# Substitutions in a minibinder against a Peptoniphilus DUF4825 protein

A phenylalanine juts from a helix of the target, a DUF4825 domain-containing protein from Peptoniphilus. Beside it lie a strand, polar loops and a second helix bearing aliphatic side chains. An 86-residue helical minibinder is modelled against this site. All structures and binding effects here are a prediction model's plausible guesses, and none is measured.

Target sequence: MKKIFLVLGMTLLLVACSTKTPEYQLNKTKYVGDNSKVIAIVDGLKYPNGLAYDNIEIQSEKEPYGLSVNLSGEGEANLFDQAVVTFAMIDNLGELKYFNSNKEIGLYTREAVDLILNTNGTSLEELNKDGKKLQEYIDKANLAESK

Starting binder: VKELKKELNKAIKIAEEMIKSFNFLSDEEAKKLRKQLRKIERKFRRKIKKIDDDDEEEQEKFRKERKKNLRVLARQVYKIYLKKRQ

The two are predicted to dock like this:
Amino acid sequence: MKKIFLVLGMTLLLVACSTKTPEYQLNKTKYVGDNSKVIAIVDGLKYPNGLAYDNIEIQSEKEPYGLSVNLSGEGEANLFDQAVVTFAMIDNLGELKYFNSNKEIGLYTREAVDLILNTNGTSLEELNKDGKKLQEYIDKANLAESK
Amino acid sequence: VKELKKELNKAIKIAEEMIKSFNFLSDEEAKKLRKQLRKIERKFRRKIKKIDDDDEEEQEKFRKERKKNLRVLARQVYKIYLKKRQ
Repeated sequence: MKKIFLVLGMTLLLVACSTKTPEYQLNKTKYVGDNSKVIAIVDGLKYPNGLAYDNIEIQSEKEPYGLSVNLSGEGEANLFDQAVVTFAMIDNLGELKYFNSNKEIGLYTREAVDLILNTNGTSLEELNKDGKKLQEYIDKANLAESK
Repeated sequence: VKELKKELNKAIKIAEEMIKSFNFLSDEEAKKLRKQLRKIERKFRRKIKKIDDDDEEEQEKFRKERKKNLRVLARQVYKIYLKKRQ
């Protein structure tokens, strides 16, 4: 038998520390141009297949406002969950692109992502307004960096 | 009726972007979904020609049916996403 995380022991410690809001939730912003908060959002997410945040480019000259996230590592991945959280935390973001090795590996739009969420009884607006639901989404999708 | 047509055009555009932009859809999956979207589009463009401007009940029925049909497509995309989620 492998390790057993002692949930009871961690529960006692977490009660002492559970009053803090997760750091990524403190970085919600209305504007994709809020460079420091936008970086904190996308850098704070876990990416699959060994991909990791490298840098961003913001397109805010005209709507729909865009964000390009350049990822280090190699290969492609399904980044839908990362896109959901990113859209939920950046109110005026309309288009989100992911690049790896100068190649576009993902393109998501707010309306298309929201359409899919609506089939599961939720929405980007709901996730934006309800931090508990956003946290549940992040936990279920295993999006938080473990360290 | 003119507003229903505008709403239909926008809804079809969003569904097309959903199919085109999501990288987890294979070419075969996208092709099947676009075929279904075209079928839905033809259905509702025919229906809109039969709705009177003064018939608010029929206009609202149209909106509800349109949303229901497009949710079927979105649900299929969601199921594909779930299968390909690691």

Each step is compared with the template, the best design so far. Target residues are marked as such, and all others belong to the binder.

## Step 1: K10→H, F24→K, R71→K, V77→A

Would these substitutions loosen the binder's grip?

Result: Yes, the predicted grip is far looser, with no reliable pose. In the template, loop residue F24 rests on target N78 and F80, and V77 in helix 3 meets target I116, while K10 and R71 make little or no contact. Losing nonpolar surface at 24 and 77 is a plausible cause.

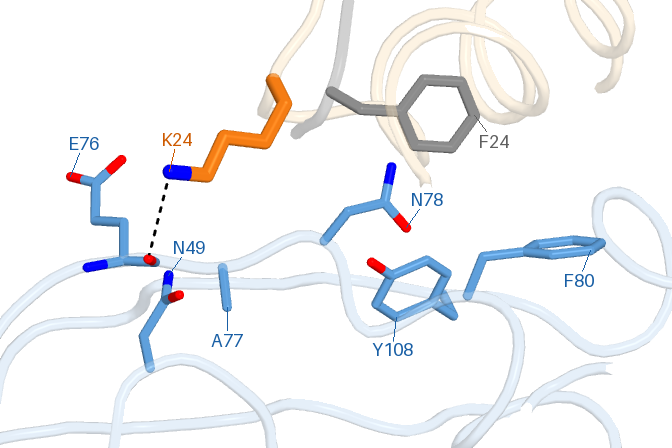
F24→K near target N78 and F80, with the old side chain gray, the new one orange and target residues blue. In every panel, a dashed line is a polar contact in that particular model; some don't hold up in repeat predictions, and the text doesn't count them.

## Step 2: M18→V, Y78→L

Is this pair predicted to strengthen or weaken binding?

Result: It is predicted to weaken it. V18 in helix 1 keeps methionine's contacts with target A112, L115 and I116. L78 in helix 3 leaves target I116 and, lacking a hydroxyl, cannot hydrogen-bond to target N120. F22, N23 and F24 also shed contacts. Position 78 looks the likelier cause.

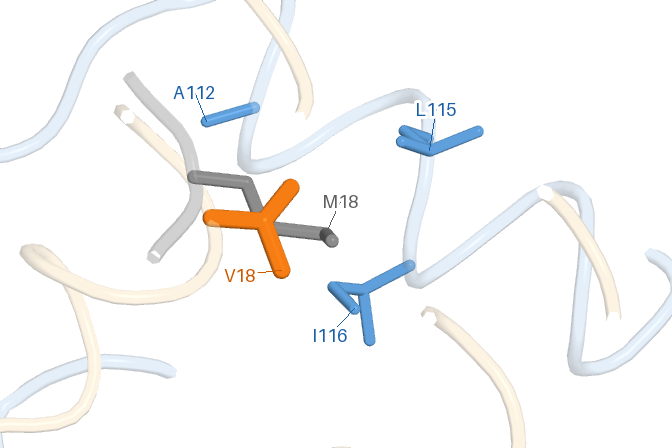
M18→V beside target A112, L115 and I116.

## Step 3: F22→I, R71→L, R85→H

How does this variant compare with the template?

Result: It probably underperforms. F22 in helix 1 spans target F80, Y108, A112, V113 and I116, whereas isoleucine reaches only target Y108 and I116. H85 trades a salt bridge with target D81 for a hydrogen bond to target N78. Either loss could outweigh L71's new contact with target N118.

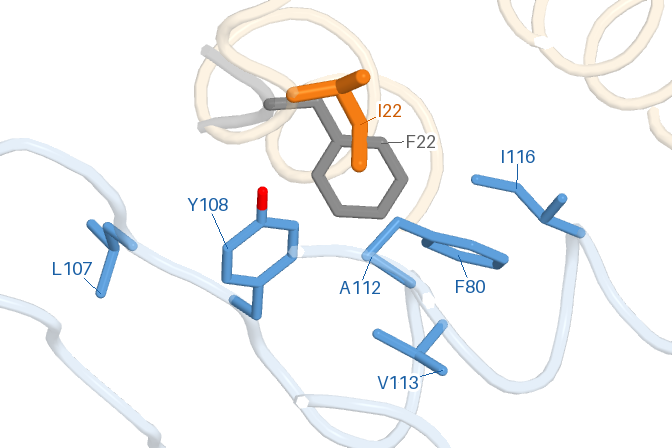
F22→I among target F80, Y108, V113 and I116.

## Step 4: R71→M, Y81→F, Q86→N

Does this variant bind less well than the template?

Result: No, it is predicted to bind better and becomes the template. M71 lies against target N118 and T119, where arginine only grazed the latter. At the chain's end, N86 newly touches target P48 and hydrogen-bonds to the backbone of target N78. These gains may offset the hydrogen bond to target D81 that disappears with tyrosine's hydroxyl.

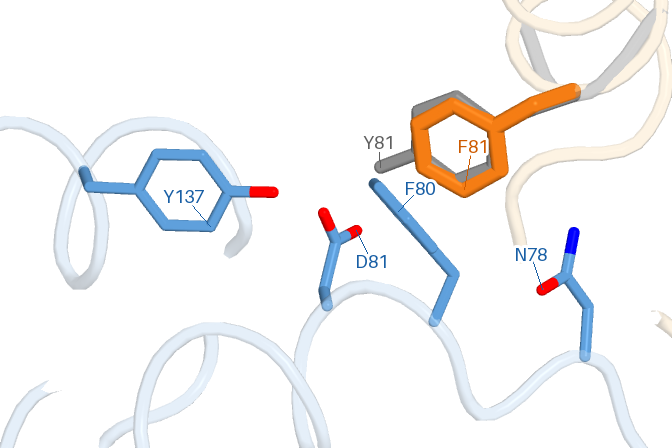
Y81→F beside target N78, F80 and D81.

## Step 5: S21→Y, F81→I

Would skipping this pair mean missing a better binder?

Result: Yes, predicted binding improves, and both substitutions carry forward. I81 in helix 3 keeps target F80 but exchanges polar target N78 and D81 for target I116, apparently a better match for a hydrocarbon side chain. Y21 stays against target L107, without serine's hydrogen bond. Nearby, K84's backbone gains a bond to target N78.

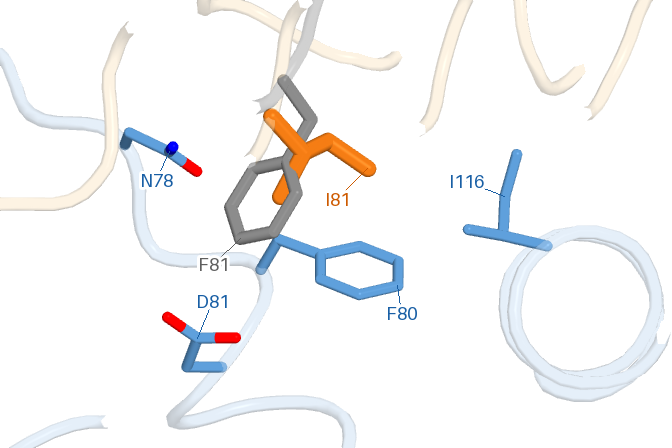
F81→I near target F80 and I116.

## Step 6: E17→Q, S26→T, R75→K

If these substitutions were made, would the binder lose grip?

Result: No, the predicted grip is about the same, so the template stays. Q17 in helix 1 keeps the hydrogen bond to target T109 and removes a negative charge near target E111, with no evident net benefit. K75 touches target T119 as arginine does, and position 26 stays off the interface.

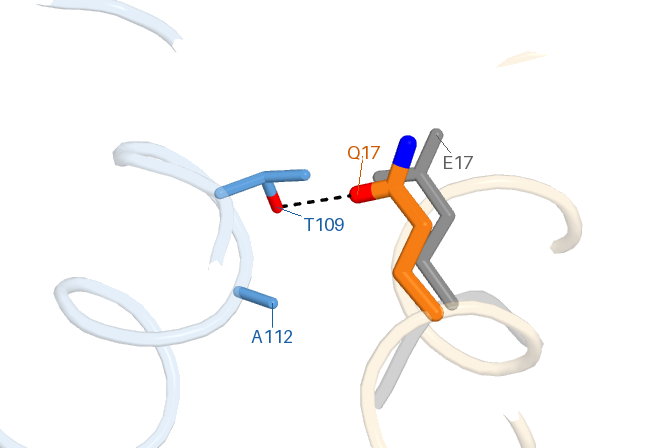
E17→Q beside target T109 and A112.

## Step 7: E17→Q, A30→Q, E60→D

Is binding predicted to strengthen or weaken?

Result: Neither; predicted binding holds about level, and the template stays. Positions 30 and 60 make no lasting target contact before or after. Q17 again bonds to target T109, suggesting that acid and amide serve similarly here.

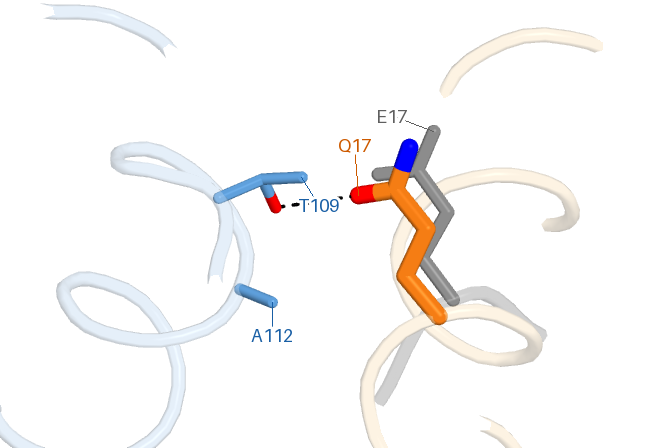
E17→Q with target T109 and A112.

## Step 8: K10→R, Y78→K

How does this pair measure up to the template?

Result: It probably matches the template and is not kept. R10 preserves lysine's salt bridge with target E111. K78 touches target I116 and hydrogen-bonds to target T119 and N120, so a polar side chain seems able to do this job without a ring.

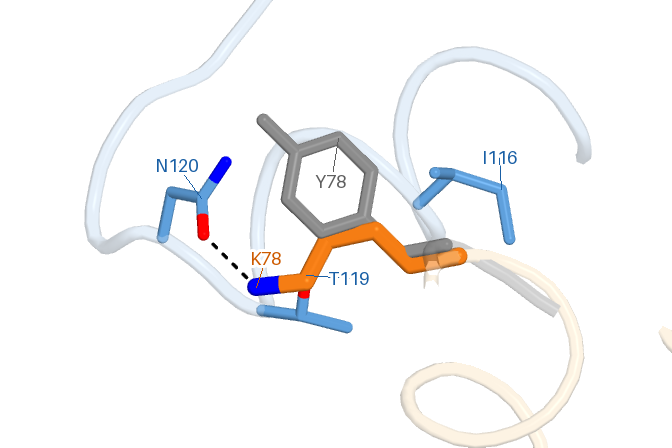
Y78→K near target I116, T119 and N120.

## Step 9: A74→L, R85→Y

Does this variant bind less well than the template?

Result: Yes, far less well in the prediction, which finds no dependable pose. A74 in helix 3 sits against target L115, where leucine may not fit. Tyrosine also lacks the charge for R85's salt bridge with target D81.

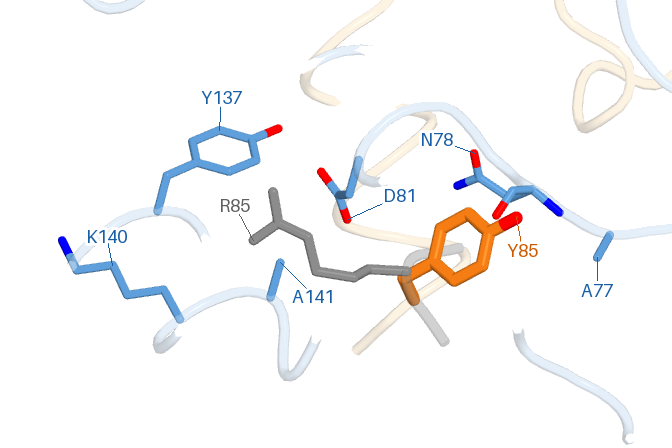
R85→Y laid onto the template's pose, near target N78, D81 and Y137.

## Step 10: A74→L, R75→S, I81→L, N86→S

Would leaving this variant out mean missing a better binder?

Result: No, predicted binding falls sharply and the pose is uncertain. The template's contacts from R75 to target T119, I81 to target F80 and N86 to target N78 are all at stake. Still, A74→L recurs from step 9, which makes crowding at target L115 a reasonable suspicion.

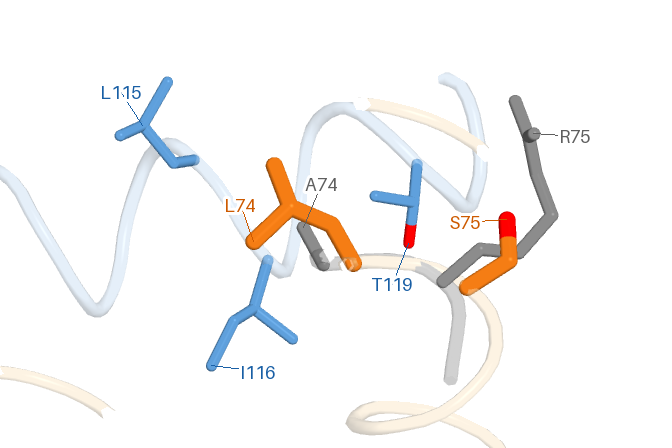
A74→L and R75→S near target L115, I116 and T119.

## Step 11: F24→L, V77→A

Would this pair loosen the binder's grip?

Result: Yes, the predicted grip loosens greatly. L24 still touches target N78, but A77 is too short to reach target I116. As V77→A also appears in step 1, valine's nonpolar contact probably matters, although it is never changed alone.

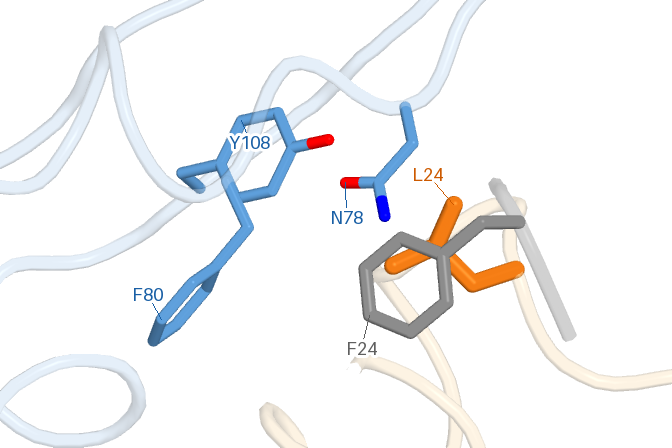
F24→L near target N78, F80 and Y108.

## Step 12: E17→W, R75→M

Is this pair predicted to strengthen or weaken binding?

Result: It is predicted to weaken it. W17 leans on target T109 without glutamate's hydrogen bond, while M75 keeps the contact with target T119. The missing bond may be the cost, since Q17 retains it and fares about as well as glutamate.

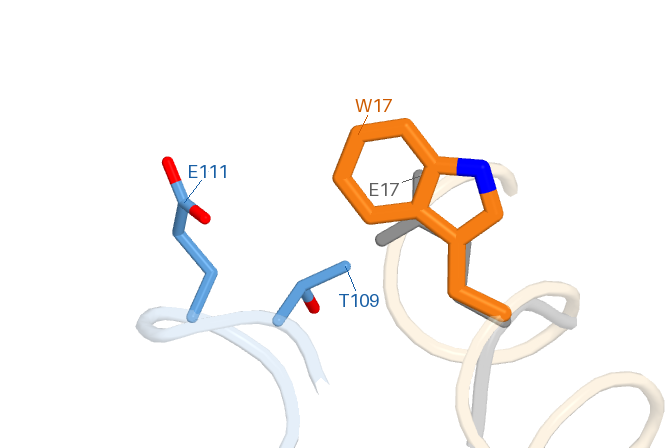
E17→W beside target T109 and E111.

## Step 13: F22→V, N23→G, M71→I, K84→R

How does this variant compare with the template?

Result: It probably underperforms. V22 no longer reaches target A112 and V113. In the loop, G23 forfeits asparagine's hydrogen bonds to target Y108 and the backbone of target A77 and I105. I71 and R84 keep the existing contacts, which points to positions 22 and 23.

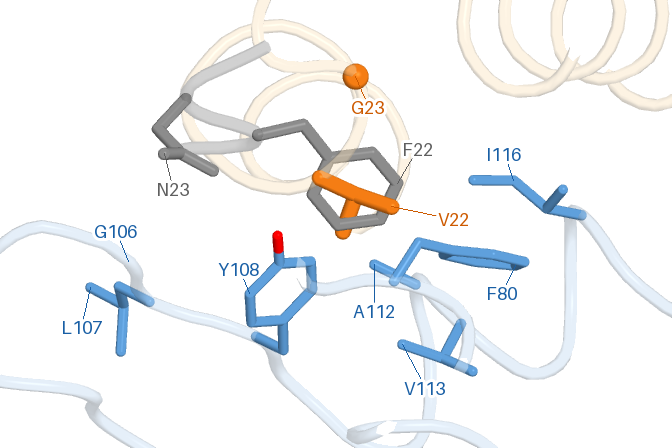
F22→V and N23→G near target F80, G106, Y108 and V113.

## Step 14: F24→V, Y78→S

Does this variant bind less well than the template?

Result: No, it is expected to bind better and becomes the template. V24 keeps the contact with target N78. S78 still meets target I116 and N120 and adds a hydrogen bond to target T119. The backbones of Y21 and F22 gain bonds to target L107 and Y108, so the smaller side chains may let the binder settle against the strand.

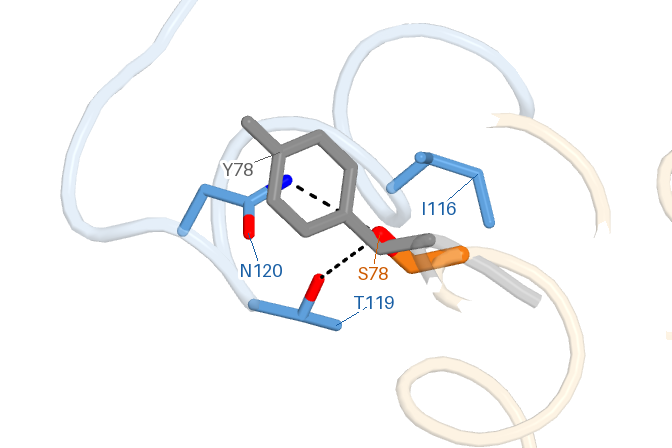
Y78→S beside target I116, T119 and N120.

## Step 15: E17→Q, Y21→G, V72→K

Would skipping this variant mean missing a better binder?

Result: No, predicted binding is about equal, and the template stays. G21 loses the ring's contact with target L107 but keeps the backbone hydrogen bond. Q17 shifts its bond from target T109 to the backbone of target L107 and packs there, perhaps compensating. Position 72 remains clear of the target.

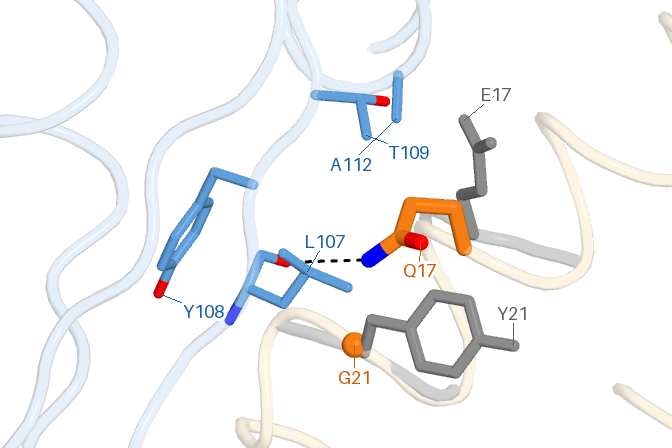
E17→Q and Y21→G near target L107 and T109.

## Step 16: E17→K, N23→D, L82→G

If these substitutions were made, would the binder lose grip?

Result: Yes, the predicted loss is large. K17 gives up the hydrogen bond to target T109. D23 loses asparagine's bonds to target E76 and the backbone of target I105, plausibly because aspartate cannot donate them and repels the glutamate. L82 hardly meets the target, but glycine may destabilize helix 3.

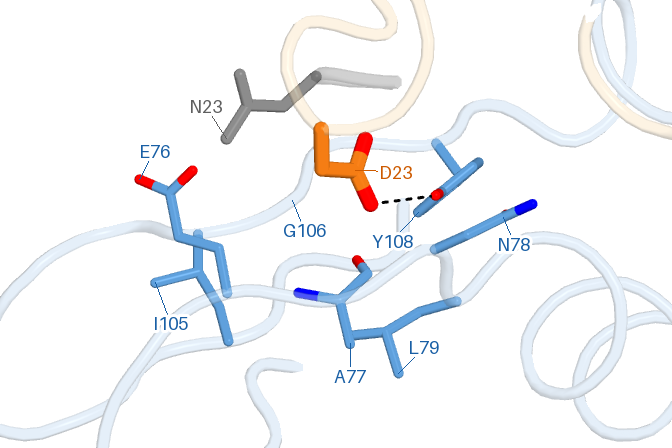
N23→D near target E76, I105 and G106.

## Step 17: I14→V, M18→A, R75→K, S78→T

Is binding predicted to strengthen or weaken?

Result: It is predicted to strengthen, and all these substitutions carry forward. V14 keeps target E111, A112 and L115, while A18 leaves target L115 but keeps target I116. K75 still touches target T119. T78 loses the bond to target N120, yet both bonds to and packs against target T119. A snugger fit between helices is conceivable, but the contacts do not clearly explain the gain.

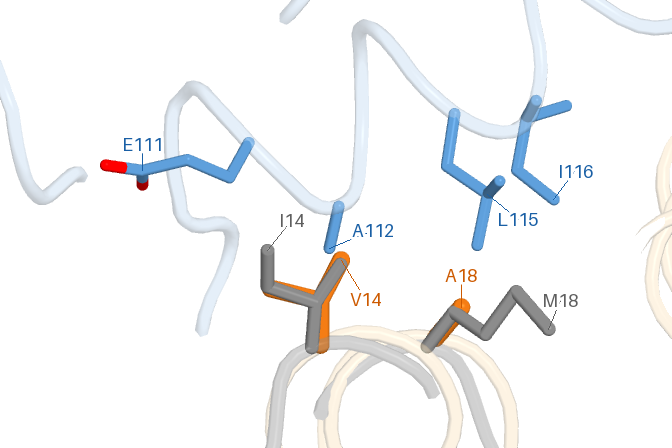
I14→V and M18→A facing target E111, A112, L115 and I116.

## Step 18: Y21→V, F22→M

How does this pair measure up to the template?

Result: It probably falls far short. V21 still touches target L107 but loses the backbone hydrogen bond. M22 keeps target F80 and Y108, yet loses target A112 and V113 along with its own backbone bond. V14, A18 and N23 shed contacts too, suggesting that helix 1 comes partly unseated.

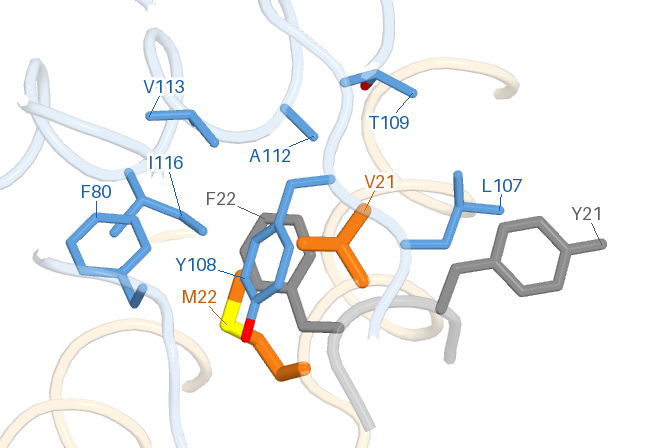
F22→M and Y21→V near target F80, L107, Y108 and V113.

## What does this target want from a binder?

The best design is the one from step 17. Its modelled interface is confident, and its predicted binding is far better than the starting binder's.

Final binder: VKELKKELNKAIKVAEEAIKYFNVLSDEEAKKLRKQLRKIERKFRRKIKKIDDDDEEEQEKFRKERKKNLMVLAKQVTKIILKKRN

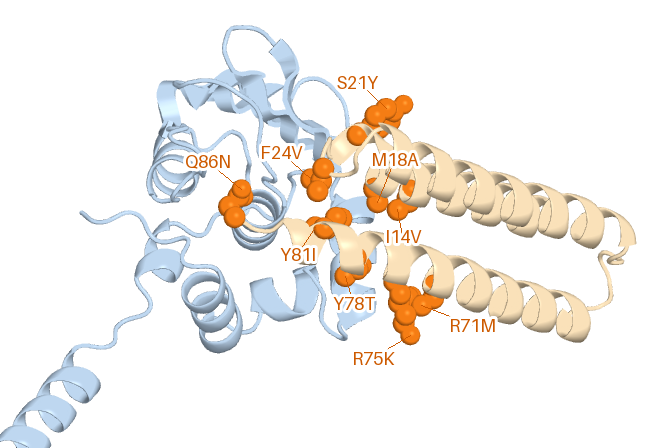
The final complex, with the target pale blue, the binder pale orange and side chains that differ from the start as orange spheres.

Because substitutions come in groups, preferences at single positions remain inferences. At the centre, the predictions favor phenylalanine at 22, against target F80, Y108, A112 and V113. Around it they favor compact nonpolar residues: V14, A18, A74, V77 and I81 face the helix carrying target L115 and I116, with I81 also touching target F80.

At the rim, they favor hydrogen-bonding partners: glutamate or glutamine at 17 near target T109, asparagine at 23 for target E76 and I105, and serine or threonine at 78 for target T119. The backbone at 21 and 22 bonds to the target's strand. Positive charges at 10 and 85 pair with target E111 and D81, while M71 and N86 add contacts at the edges.

The predictions disfavor variants that replace F22 with a nonaromatic residue, lose N23's amide, enlarge A74 to leucine, trim V77 to alanine, or give up the hydrogen bonds at 17, 78 or 85's salt bridge.